The binder covered a patch on large subunit ribosomal protein L7A made of one helix face, the strands beside it and their connecting loops. Leucines, valines and a phenylalanine gave this surface a nonpolar middle, with lysines toward one end and glutamates toward the other.

Target sequence: MHRLKQEPKVIGTKQTIRALDKGIAETLFVAKNAQKQVTLRALELAERQGIDVVFVDTMEELAKACEVEVETATAALIKN

The starting binder was a nanobody of 118 residues: EVQLVESGGGLVQPGGSLRLSCAASGYDFRFYPMGWYRQAPGKGREFVAAIFFGAKPNYADSVKGRFTISRDNSKNTVYLQMNSLRAEDTAVYYCAASDTLTPDYVYWGQGTQVTVSS

Predicted starting complex, target first:
């Protein structure tokens, strides 16, 4: 989780899916309590690309790790 | 519309085996928890087994070593292989699925009867 504070990242479902689509995502973070409507596409893309997935218990915890004040369903670390 | 349809139940002798199937339609449950619960007459619904993305399956202590849960993602189907069946395994078996990554099951099948009797 501290990698989210120190490394290049994108935050939120739209940005995360875009990064996955572009092939620039290294690690996907997904909140377990987020609804399927928000998380399914990111999980599908990560599986297809063989990208590591890290599960976080809640959207609040992921938001805290990303240092944002809004609930966060997904985030991704970006390749350098 | 989400539907879960169980099949494979029946009457079997003690020590026998059955394989239950749960075909899911209406949503893709590949990455989301799915599980099996059972209910014997006059008892509450009890956890049997669950399968999660990226984690080992979880089992009730009473079925460990005898039951195996598995998933075929290409068919959106979950299985329960039940070996060394005992009379106390007699119950209606229900398939369940979550629409989050937590095991908060919101979709339930109609159930399939398993009867273990001499």
């Amino acid at each position: 989780m501290h990698r989210l504070k120190q490394e290049p990242k994108v935050i939120g479902t739209k940005q995360t899916i875009r990064a996955l689509d572009k092939g620039i995502a290294e690690t996907l973070f997904v909140a377990k309590n987020a609804q399927k409507q928000v998380t399914l596409r990111a999980l599908e893309l990560a599986e297809r690309q063989g990208i590591d997935v890290v599960f976080v218990d809640t959207m609040e915890e992921l938001a805290k790790a990303c240092e944002v004040e809004v609930e966060t369903a997904t985030a991704a670390l970006i390749k350098n | 519309e989400v539907q879960l349809v169980e099949s494979g139940g029946g009457l079997v002798q003690p020590g026998g085996s059955l394989r239950l199937s749960c075909a899911a339609s209406g949503y893709d449950f590949r990455f989301y928890p799915m599980g099996w619960y059972r209910q014997a007459p006059g008892k509450g619904r009890e956890f049997v087994a669950a399968i999660f993305f990226g984690a080992k399956p979880n089992y009730a202590d009473s079925v460990k070593g005898r039951f195996t849960i598995s998933r075929d993602n290409s068919k959106n189907t979950v299985y329960l292989q039940m070996n060394s069946l005992r009379a106390e395994d007699t119950a209606v078996y229900y398939c369940a699925a979550s629409d989050t990554l937590t095991p908060d099951y919101v979709y339930w099948g109609q159930g399939t009867q398993v009867t273990v009797s001499s």

All structures were modeled, so every effect on binding described here is a prediction and not a measurement. Residues are numbered sequentially along each chain, without an antibody numbering scheme. Each variant was built on, and compared with, the best design so far, called the baseline.

## Variant 1: F29L

The substitution F29L altered a CDR1 phenylalanine that only grazed the target's Lys36. Predicted binding was enhanced, and the variant became the baseline. Leu29 made no steady target contact, so the contacts did not explain the gain.

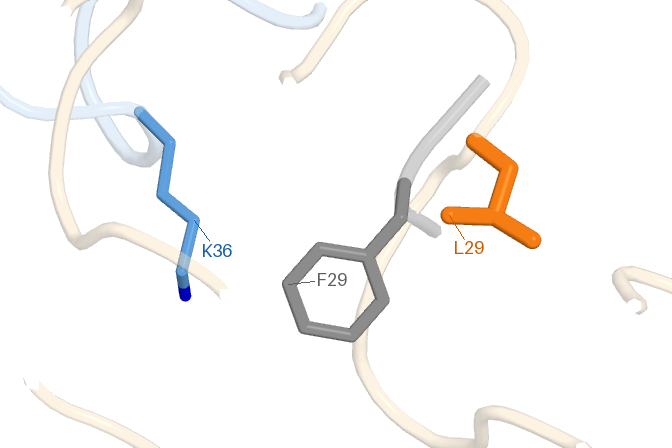
F29L beside target Lys36, with the old side chain in gray, the new one in orange and target residues in blue. In every panel, a dashed line is a polar contact in that particular model; the text follows the consensus of the predictions, so the two can differ.

## Variant 2: Y27F and D99E

Both substitutions involved the target's Lys36: binder Tyr27 lay against it, and Asp99 in CDR3 formed a backbone-to-backbone hydrogen bond with it. As a result of the pair, much predicted affinity was lost. The binder could not be placed reliably, and the missing hydroxyl could not be separated from the longer acid as a cause.

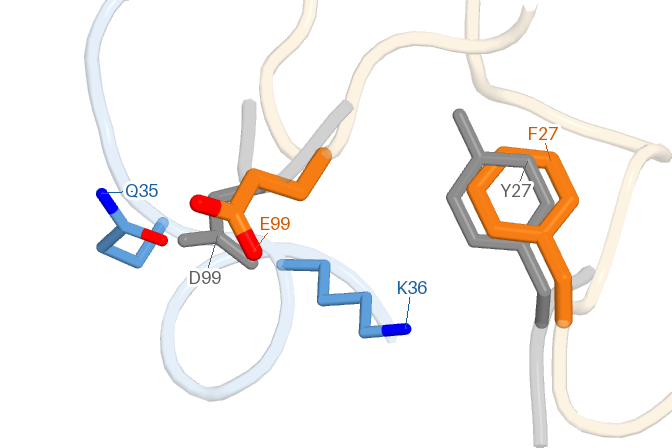
Y27F and D99E near target Gln35 and Lys36.

## Variant 3: R30S and S98Y

R30S removed a CDR1 arginine that formed salt bridges with the target's Glu44 and Glu47, while S98Y enlarged a CDR3 serine that brushed Lys36. By the model's reckoning, this was a far weaker binder than the baseline, with no dependable orientation. Lost charge pairing or crowding by the new ring could have been responsible.

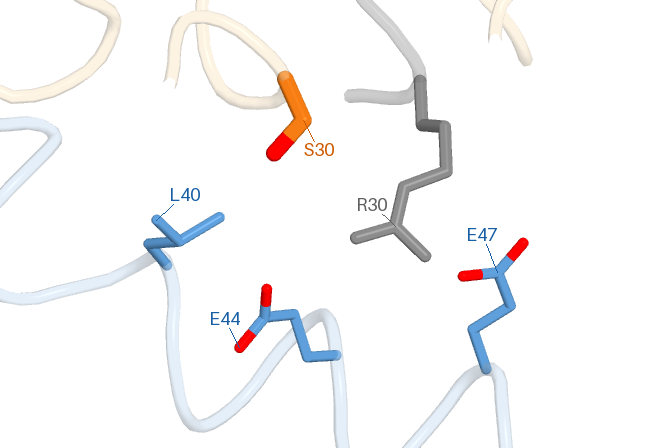
R30S, overlaid on the baseline pose, with target Leu40, Glu44 and Glu47.

## Variant 4: Y32F

The binder's Tyr32, in CDR1, rested on the target helix at Lys36, Leu40 and Leu43, hydrogen bonding to Thr39 and to the backbones of Lys36 and Leu40. With Y32F, predicted binding was sharply diminished, and no convincing complex emerged. Only a hydroxyl had been removed, which suggested that its hydrogen bonds helped fix the ring on the helix.

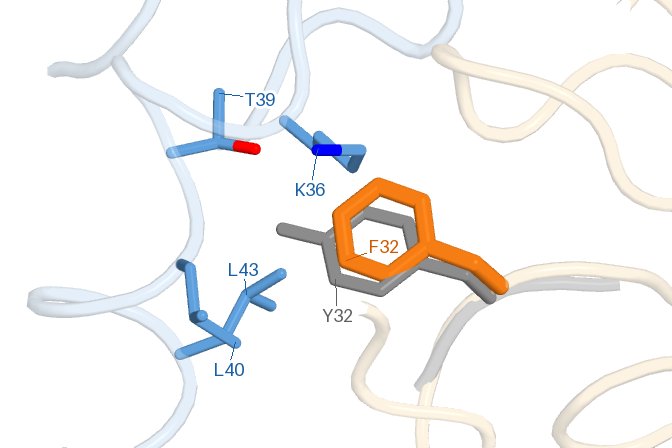
Y32F with target Lys36, Thr39, Leu40 and Leu43.

## Variant 5: Y32H and T102D

Y32H replaced the same helix-bound tyrosine, and T102D replaced a CDR3 threonine lying against the target's Lys32. These substitutions cost a great deal of predicted affinity and left the binding geometry uncertain. Histidine can form hydrogen bonds but probably lacked tyrosine's reach, although the new aspartate may also have contributed.

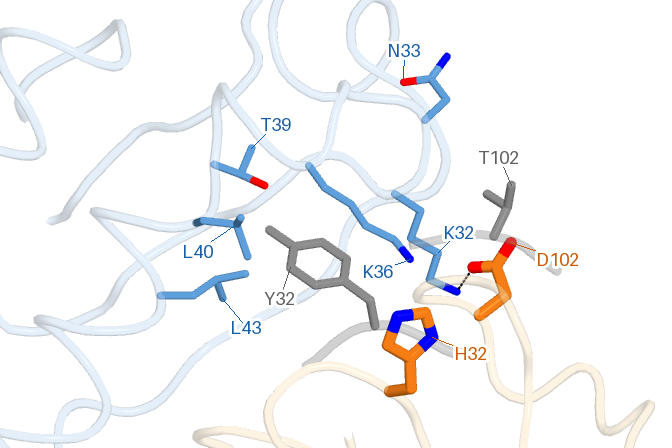
Y32H and T102D with target Lys32, Lys36, Thr39 and Leu40.

## Variant 6: T102S and Y107E

T102S trimmed a methyl group from the threonine touching target Lys32, and Y107E replaced a CDR3 tyrosine at the fringe of Lys36. The model judged this variant much weaker than the baseline and gave it no trustworthy placement. Both substitutions removed nonpolar surface, which may have supported the loop itself.

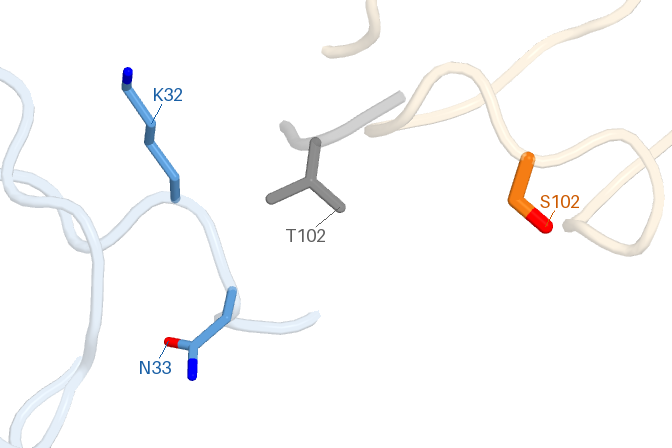
T102S, overlaid on the baseline pose, beside target Lys32 and Asn33.

## Variant 7: D99E and T100D

D99E lengthened the residue whose backbone bonded to target Lys36, and T100D charged a threonine nestled against the target's Asn33 and Ala34. Predicted binding fell steeply, and the pose was unresolved. Despite the nearby target lysines, extra acid had not helped, perhaps because this stretch of CDR3 depended on a close fit.

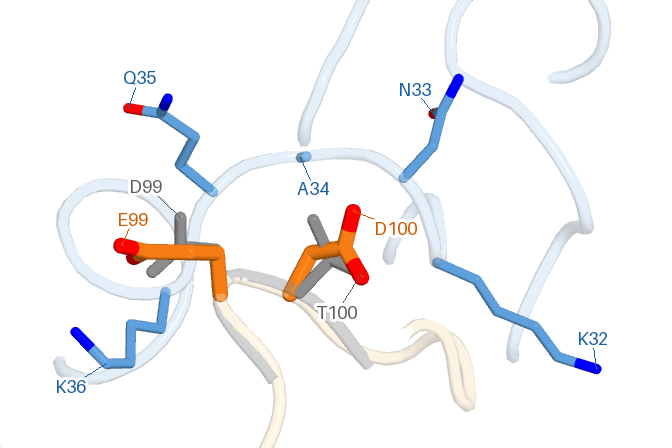
D99E and T100D along the target segment from Lys32 to Lys36.

## Variant 8: Y32L and T102S

Y32L exchanged the tyrosine bonded to the target helix for an aliphatic residue, while T102S again shortened the contact with target Lys32. The result was a large loss of predicted affinity, without a well-defined complex. Leucine offered neither ring nor hydroxyl, a plausible cause, though the serine's share remained unknown.

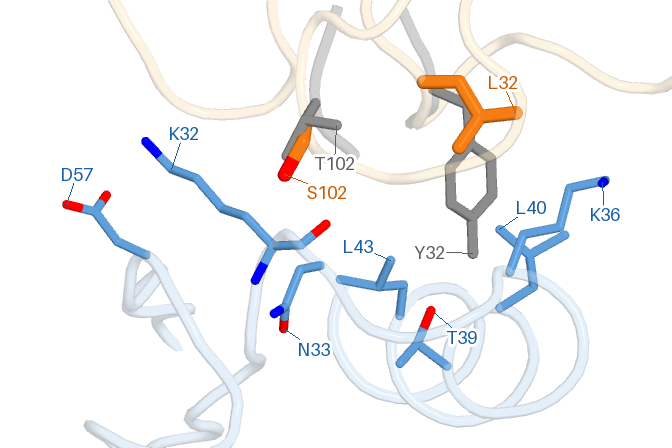
Y32L and T102S with target Lys32, Thr39, Leu40 and Leu43.

## Variant 9: F53Y and G54R

F53Y and G54R changed adjacent CDR2 residues, neither of which held a steady target contact in the baseline. By the model's reckoning, the variant was a stronger binder, and it became the new baseline.

Tyr53 lay against the target's Leu43, Glu47 and Phe55 and hydrogen bonded to Glu47. Arg54 formed a salt bridge with Glu47, bonded to the backbone of target Ile51 and leaned on target Val53. Elsewhere, binder Arg30 gave up its bridge to Glu47, Asp99 gained packing on Lys36, and Leu101 reached target Val30. The new side chains probably suited this site because each combined a nonpolar body with a hydrogen-bond donor at its tip.

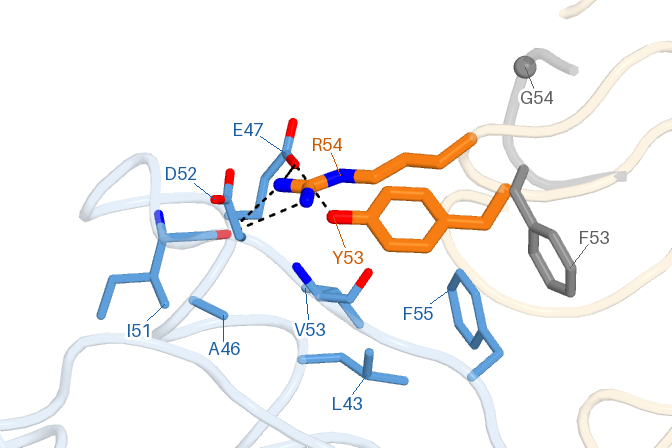
F53Y and G54R with target Leu43, Glu47, Ile51, Val53 and Phe55.

## Variant 10: Y32F and V106S

Y32F again removed the hydroxyl bonded to the target helix, now alongside V106S at a CDR3 position with no steady target contact. Predicted binding was diminished. Phe32 kept the packing on target Lys36, Leu40 and Leu43 but lost the hydrogen bonds, the likelier cause, while Ser106 made no lasting contact.

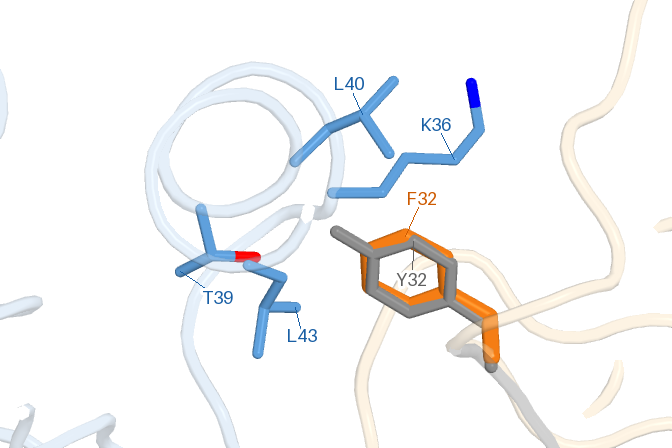
Y32F against target Lys36, Thr39, Leu40 and Leu43.

## Variant 11: Y32F and P103L

The same substitution of the helix-bound tyrosine was paired with P103L, at a CDR3 proline that did not steadily touch the target. Predicted affinity dropped heavily, and the model settled on no clear arrangement. Removing the proline may have loosened CDR3 and compounded the loss of the hydroxyl.

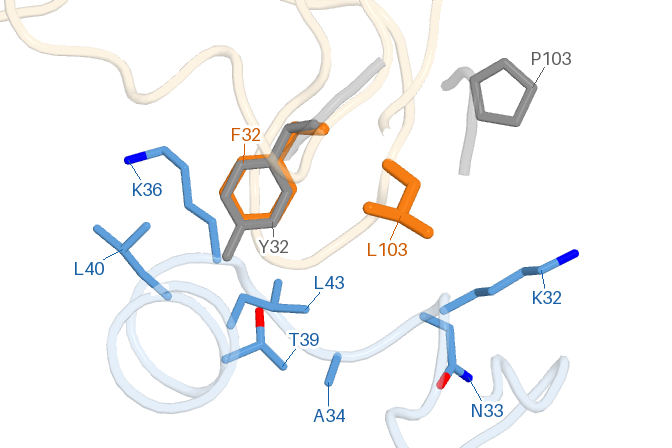
Y32F and P103L, overlaid on the baseline pose, with target Lys32, Lys36, Thr39 and Leu43.

## Variant 12: R54Y and L101Y

R54Y replaced the arginine engaging target Glu47, Ile51 and Val53. L101Y enlarged a CDR3 leucine that sat among the target's Val30, Lys32, Leu43 and Phe55 and shared a backbone hydrogen bond with Lys32. The variant was predicted to bind far more weakly than the baseline and could not be positioned with confidence. The salt bridge was no longer possible, and tyrosine may have been too bulky for the leucine's niche.

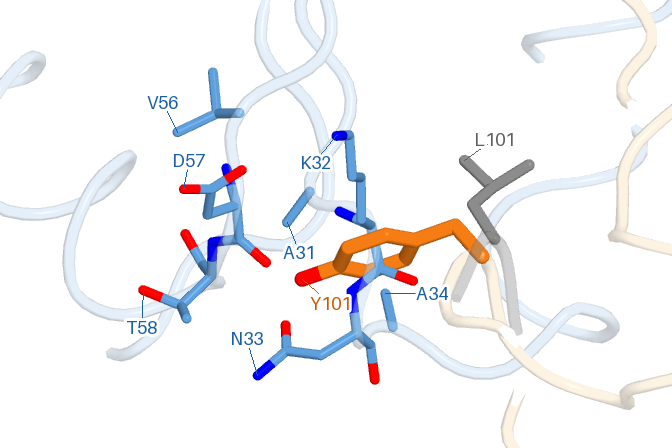
L101Y, overlaid on the baseline pose, near target Ala31, Lys32, Val56 and Asp57.

## Variant 13: Y32F

Y32F was made alone on the current baseline, where Tyr32 still bonded to target Thr39 and the helix backbone. Predicted binding was reduced, though less severely than in variant 4. The ring kept its packing, but the hydrogen bonds disappeared, as did the packing of binder Asp99 on Lys36. The hydroxyl thus appeared valuable in both settings, and the added CDR2 contacts may have held the complex together here.

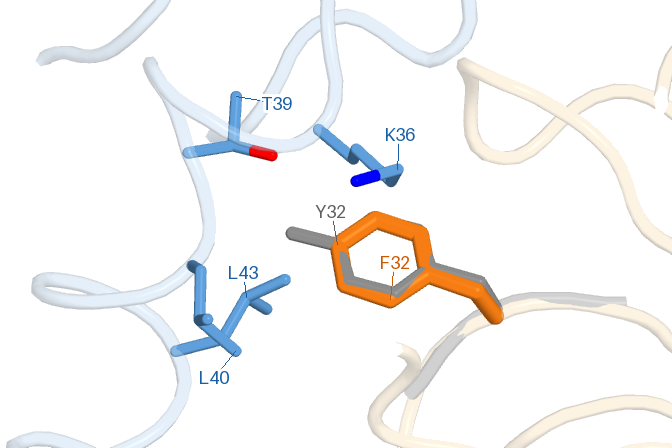
Y32F amid target Lys36, Thr39, Leu40 and Leu43.

## Variant 14: L101R and Y107I

L101R put a charge in place of the leucine contacting target Val30, Leu43 and Phe55, and Y107I replaced a tyrosine that now rested on Lys36. Together they forfeited much of the predicted affinity, and no reliable pose remained. Arginine was probably ill suited to a nonpolar site beside target Lys32, but the lost ring may have mattered too.

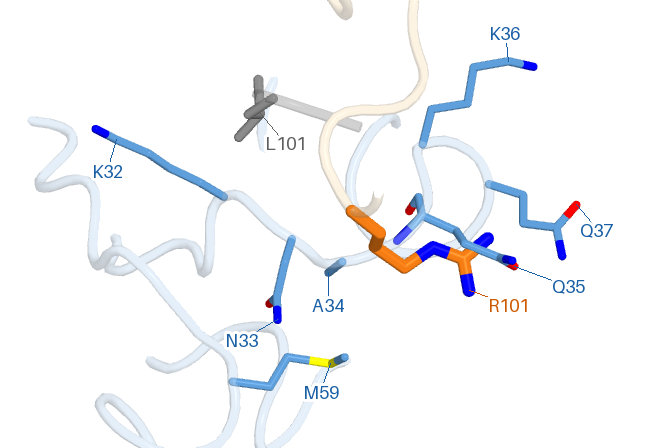
L101R, overlaid on the baseline pose, near target Lys32, Asn33 and Lys36.

## Variant 15: Y53V and R54F

Y53V and R54F replaced both CDR2 residues that bonded to target Glu47, including the ring lying on Leu43 and Phe55. The model rated this a much weaker binder than the baseline, with its orientation undetermined. Neither new side chain could donate a hydrogen bond, so nonpolar surface alone seemed a poor match for the glutamate.

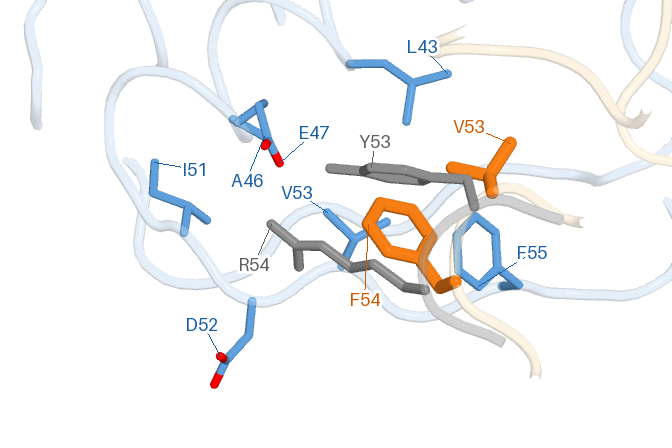
Y53V and R54F, overlaid on the baseline pose, with target Leu43, Glu47, Val53 and Phe55.

## Variant 16: R54G

R54G restored the original glycine in place of the arginine that contacted target Glu47, Ile51 and Val53. Predicted binding was diminished. Gly54 made no steady contact, binder Tyr53 lost its hold on Glu47, and Asp99 no longer packed on Lys36. Binder Arg30 regained its bridge to Glu47 without making up the difference. Arg54 therefore contributed in its own right, and probably also helped position its neighbor.

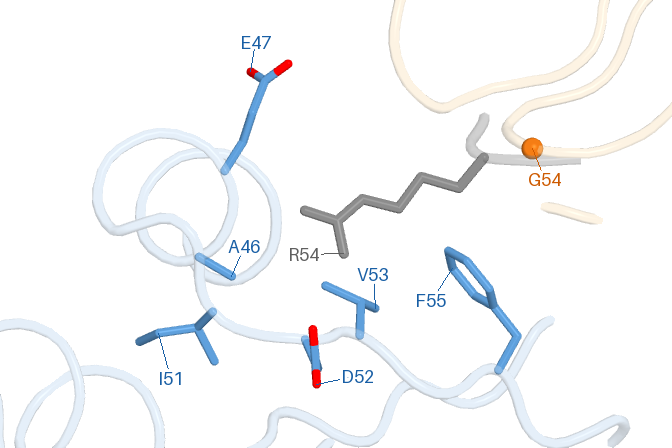
R54G with target Glu47, Ile51 and Val53.

## Variant 17: R54F and L101Q

R54F removed the charge facing target Glu47, while L101Q made polar the residue lodged among Val30, Leu43 and Phe55. Predicted affinity was greatly reduced, and the model offered no credible complex. Each substitution seemed chemically mismatched to its surroundings, so either could have dominated.

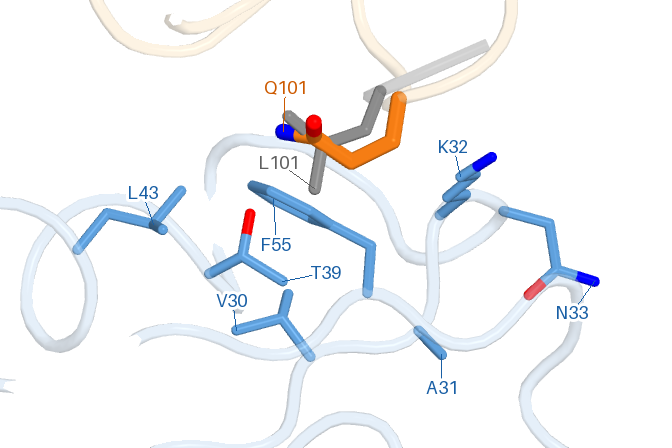
L101Q, overlaid on the baseline pose, with target Val30, Lys32, Leu43 and Phe55.

## Variant 18: A55V

A55V enlarged a CDR2 alanine that had no steady target contact. By the model's reckoning, the variant was about as good a binder as the baseline, which was retained. Val55 only skimmed the target's Phe55, and binder Thr102 gained a backbone hydrogen bond with target Lys32, apparently too little to matter.

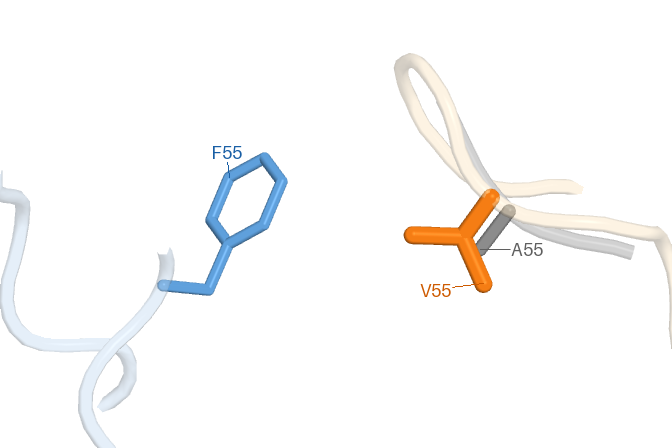
A55V beside target Phe55.

## Variant 19: A55V and V106S

A55V was combined with V106S, both at positions without steady target contacts. Predicted binding was enhanced, and both substitutions were kept. Val55 again grazed target Phe55, Ser106 made no lasting contact, and binder Asp99 lost its packing on Lys36, so the contacts did not account for the gain. Since A55V alone had been neutral, the benefit presumably came from Ser106 or from the combination.

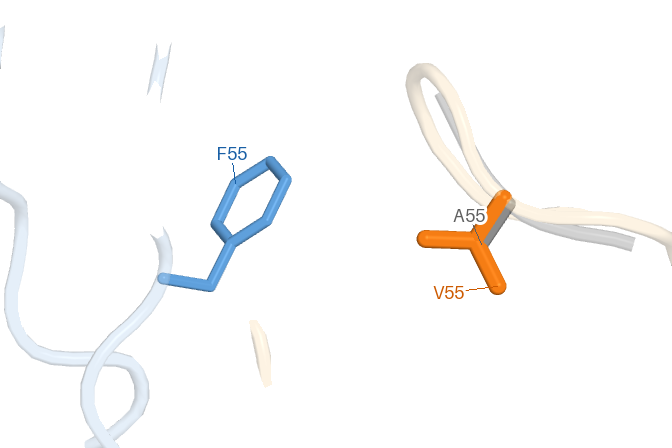
A55V next to target Phe55.

## The final design and the target's preferences

Variant 19 was the best design overall, carrying F29L, F53Y, G54R, A55V and V106S. It was predicted to bind far better than the starting nanobody, although its modeled interface was only moderately certain.

Final sequence: EVQLVESGGGLVQPGGSLRLSCAASGYDLRFYPMGWYRQAPGKGREFVAAIFYRVKPNYADSVKGRFTISRDNSKNTVYLQMNSLRAEDTAVYYCAASDTLTPDYSYWGQGTQVTVSS

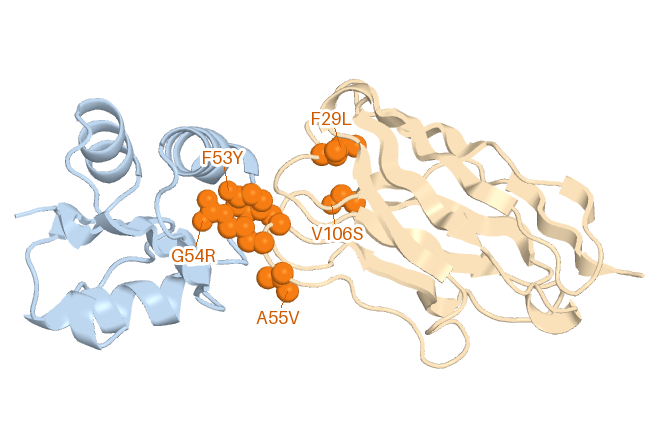
The final complex, with the target in pale blue, the binder in pale orange and the side chains that differ from the start as orange spheres.

On the target helix, the predictions favored tyrosine at binder position 32, with its ring on Lys36, Leu40 and Leu43 and its hydroxyl available to Thr39 and the backbone. Binder Phe31, never varied, covered the adjoining helix surface, and Arg30 paired with target Glu44. Around target Glu47 they favored hydrogen-bond donors with nonpolar bodies: arginine at binder position 54, supported by a single substitution, and tyrosine at 53, which was never changed alone.

In CDR3 they favored leucine at 101, against target Val30, Leu43 and Phe55, flanked by compact residues (Asp99, Thr100 and Thr102) that followed the target from Lys32 to Lys36 with the help of backbone hydrogen bonds. The clearest things to avoid were losing the Tyr32 hydroxyl or the Arg54 side chain. Bulky, polar or charged replacements for Leu101 and extra acids in CDR3 also fared badly in the predictions, though only in paired substitutions.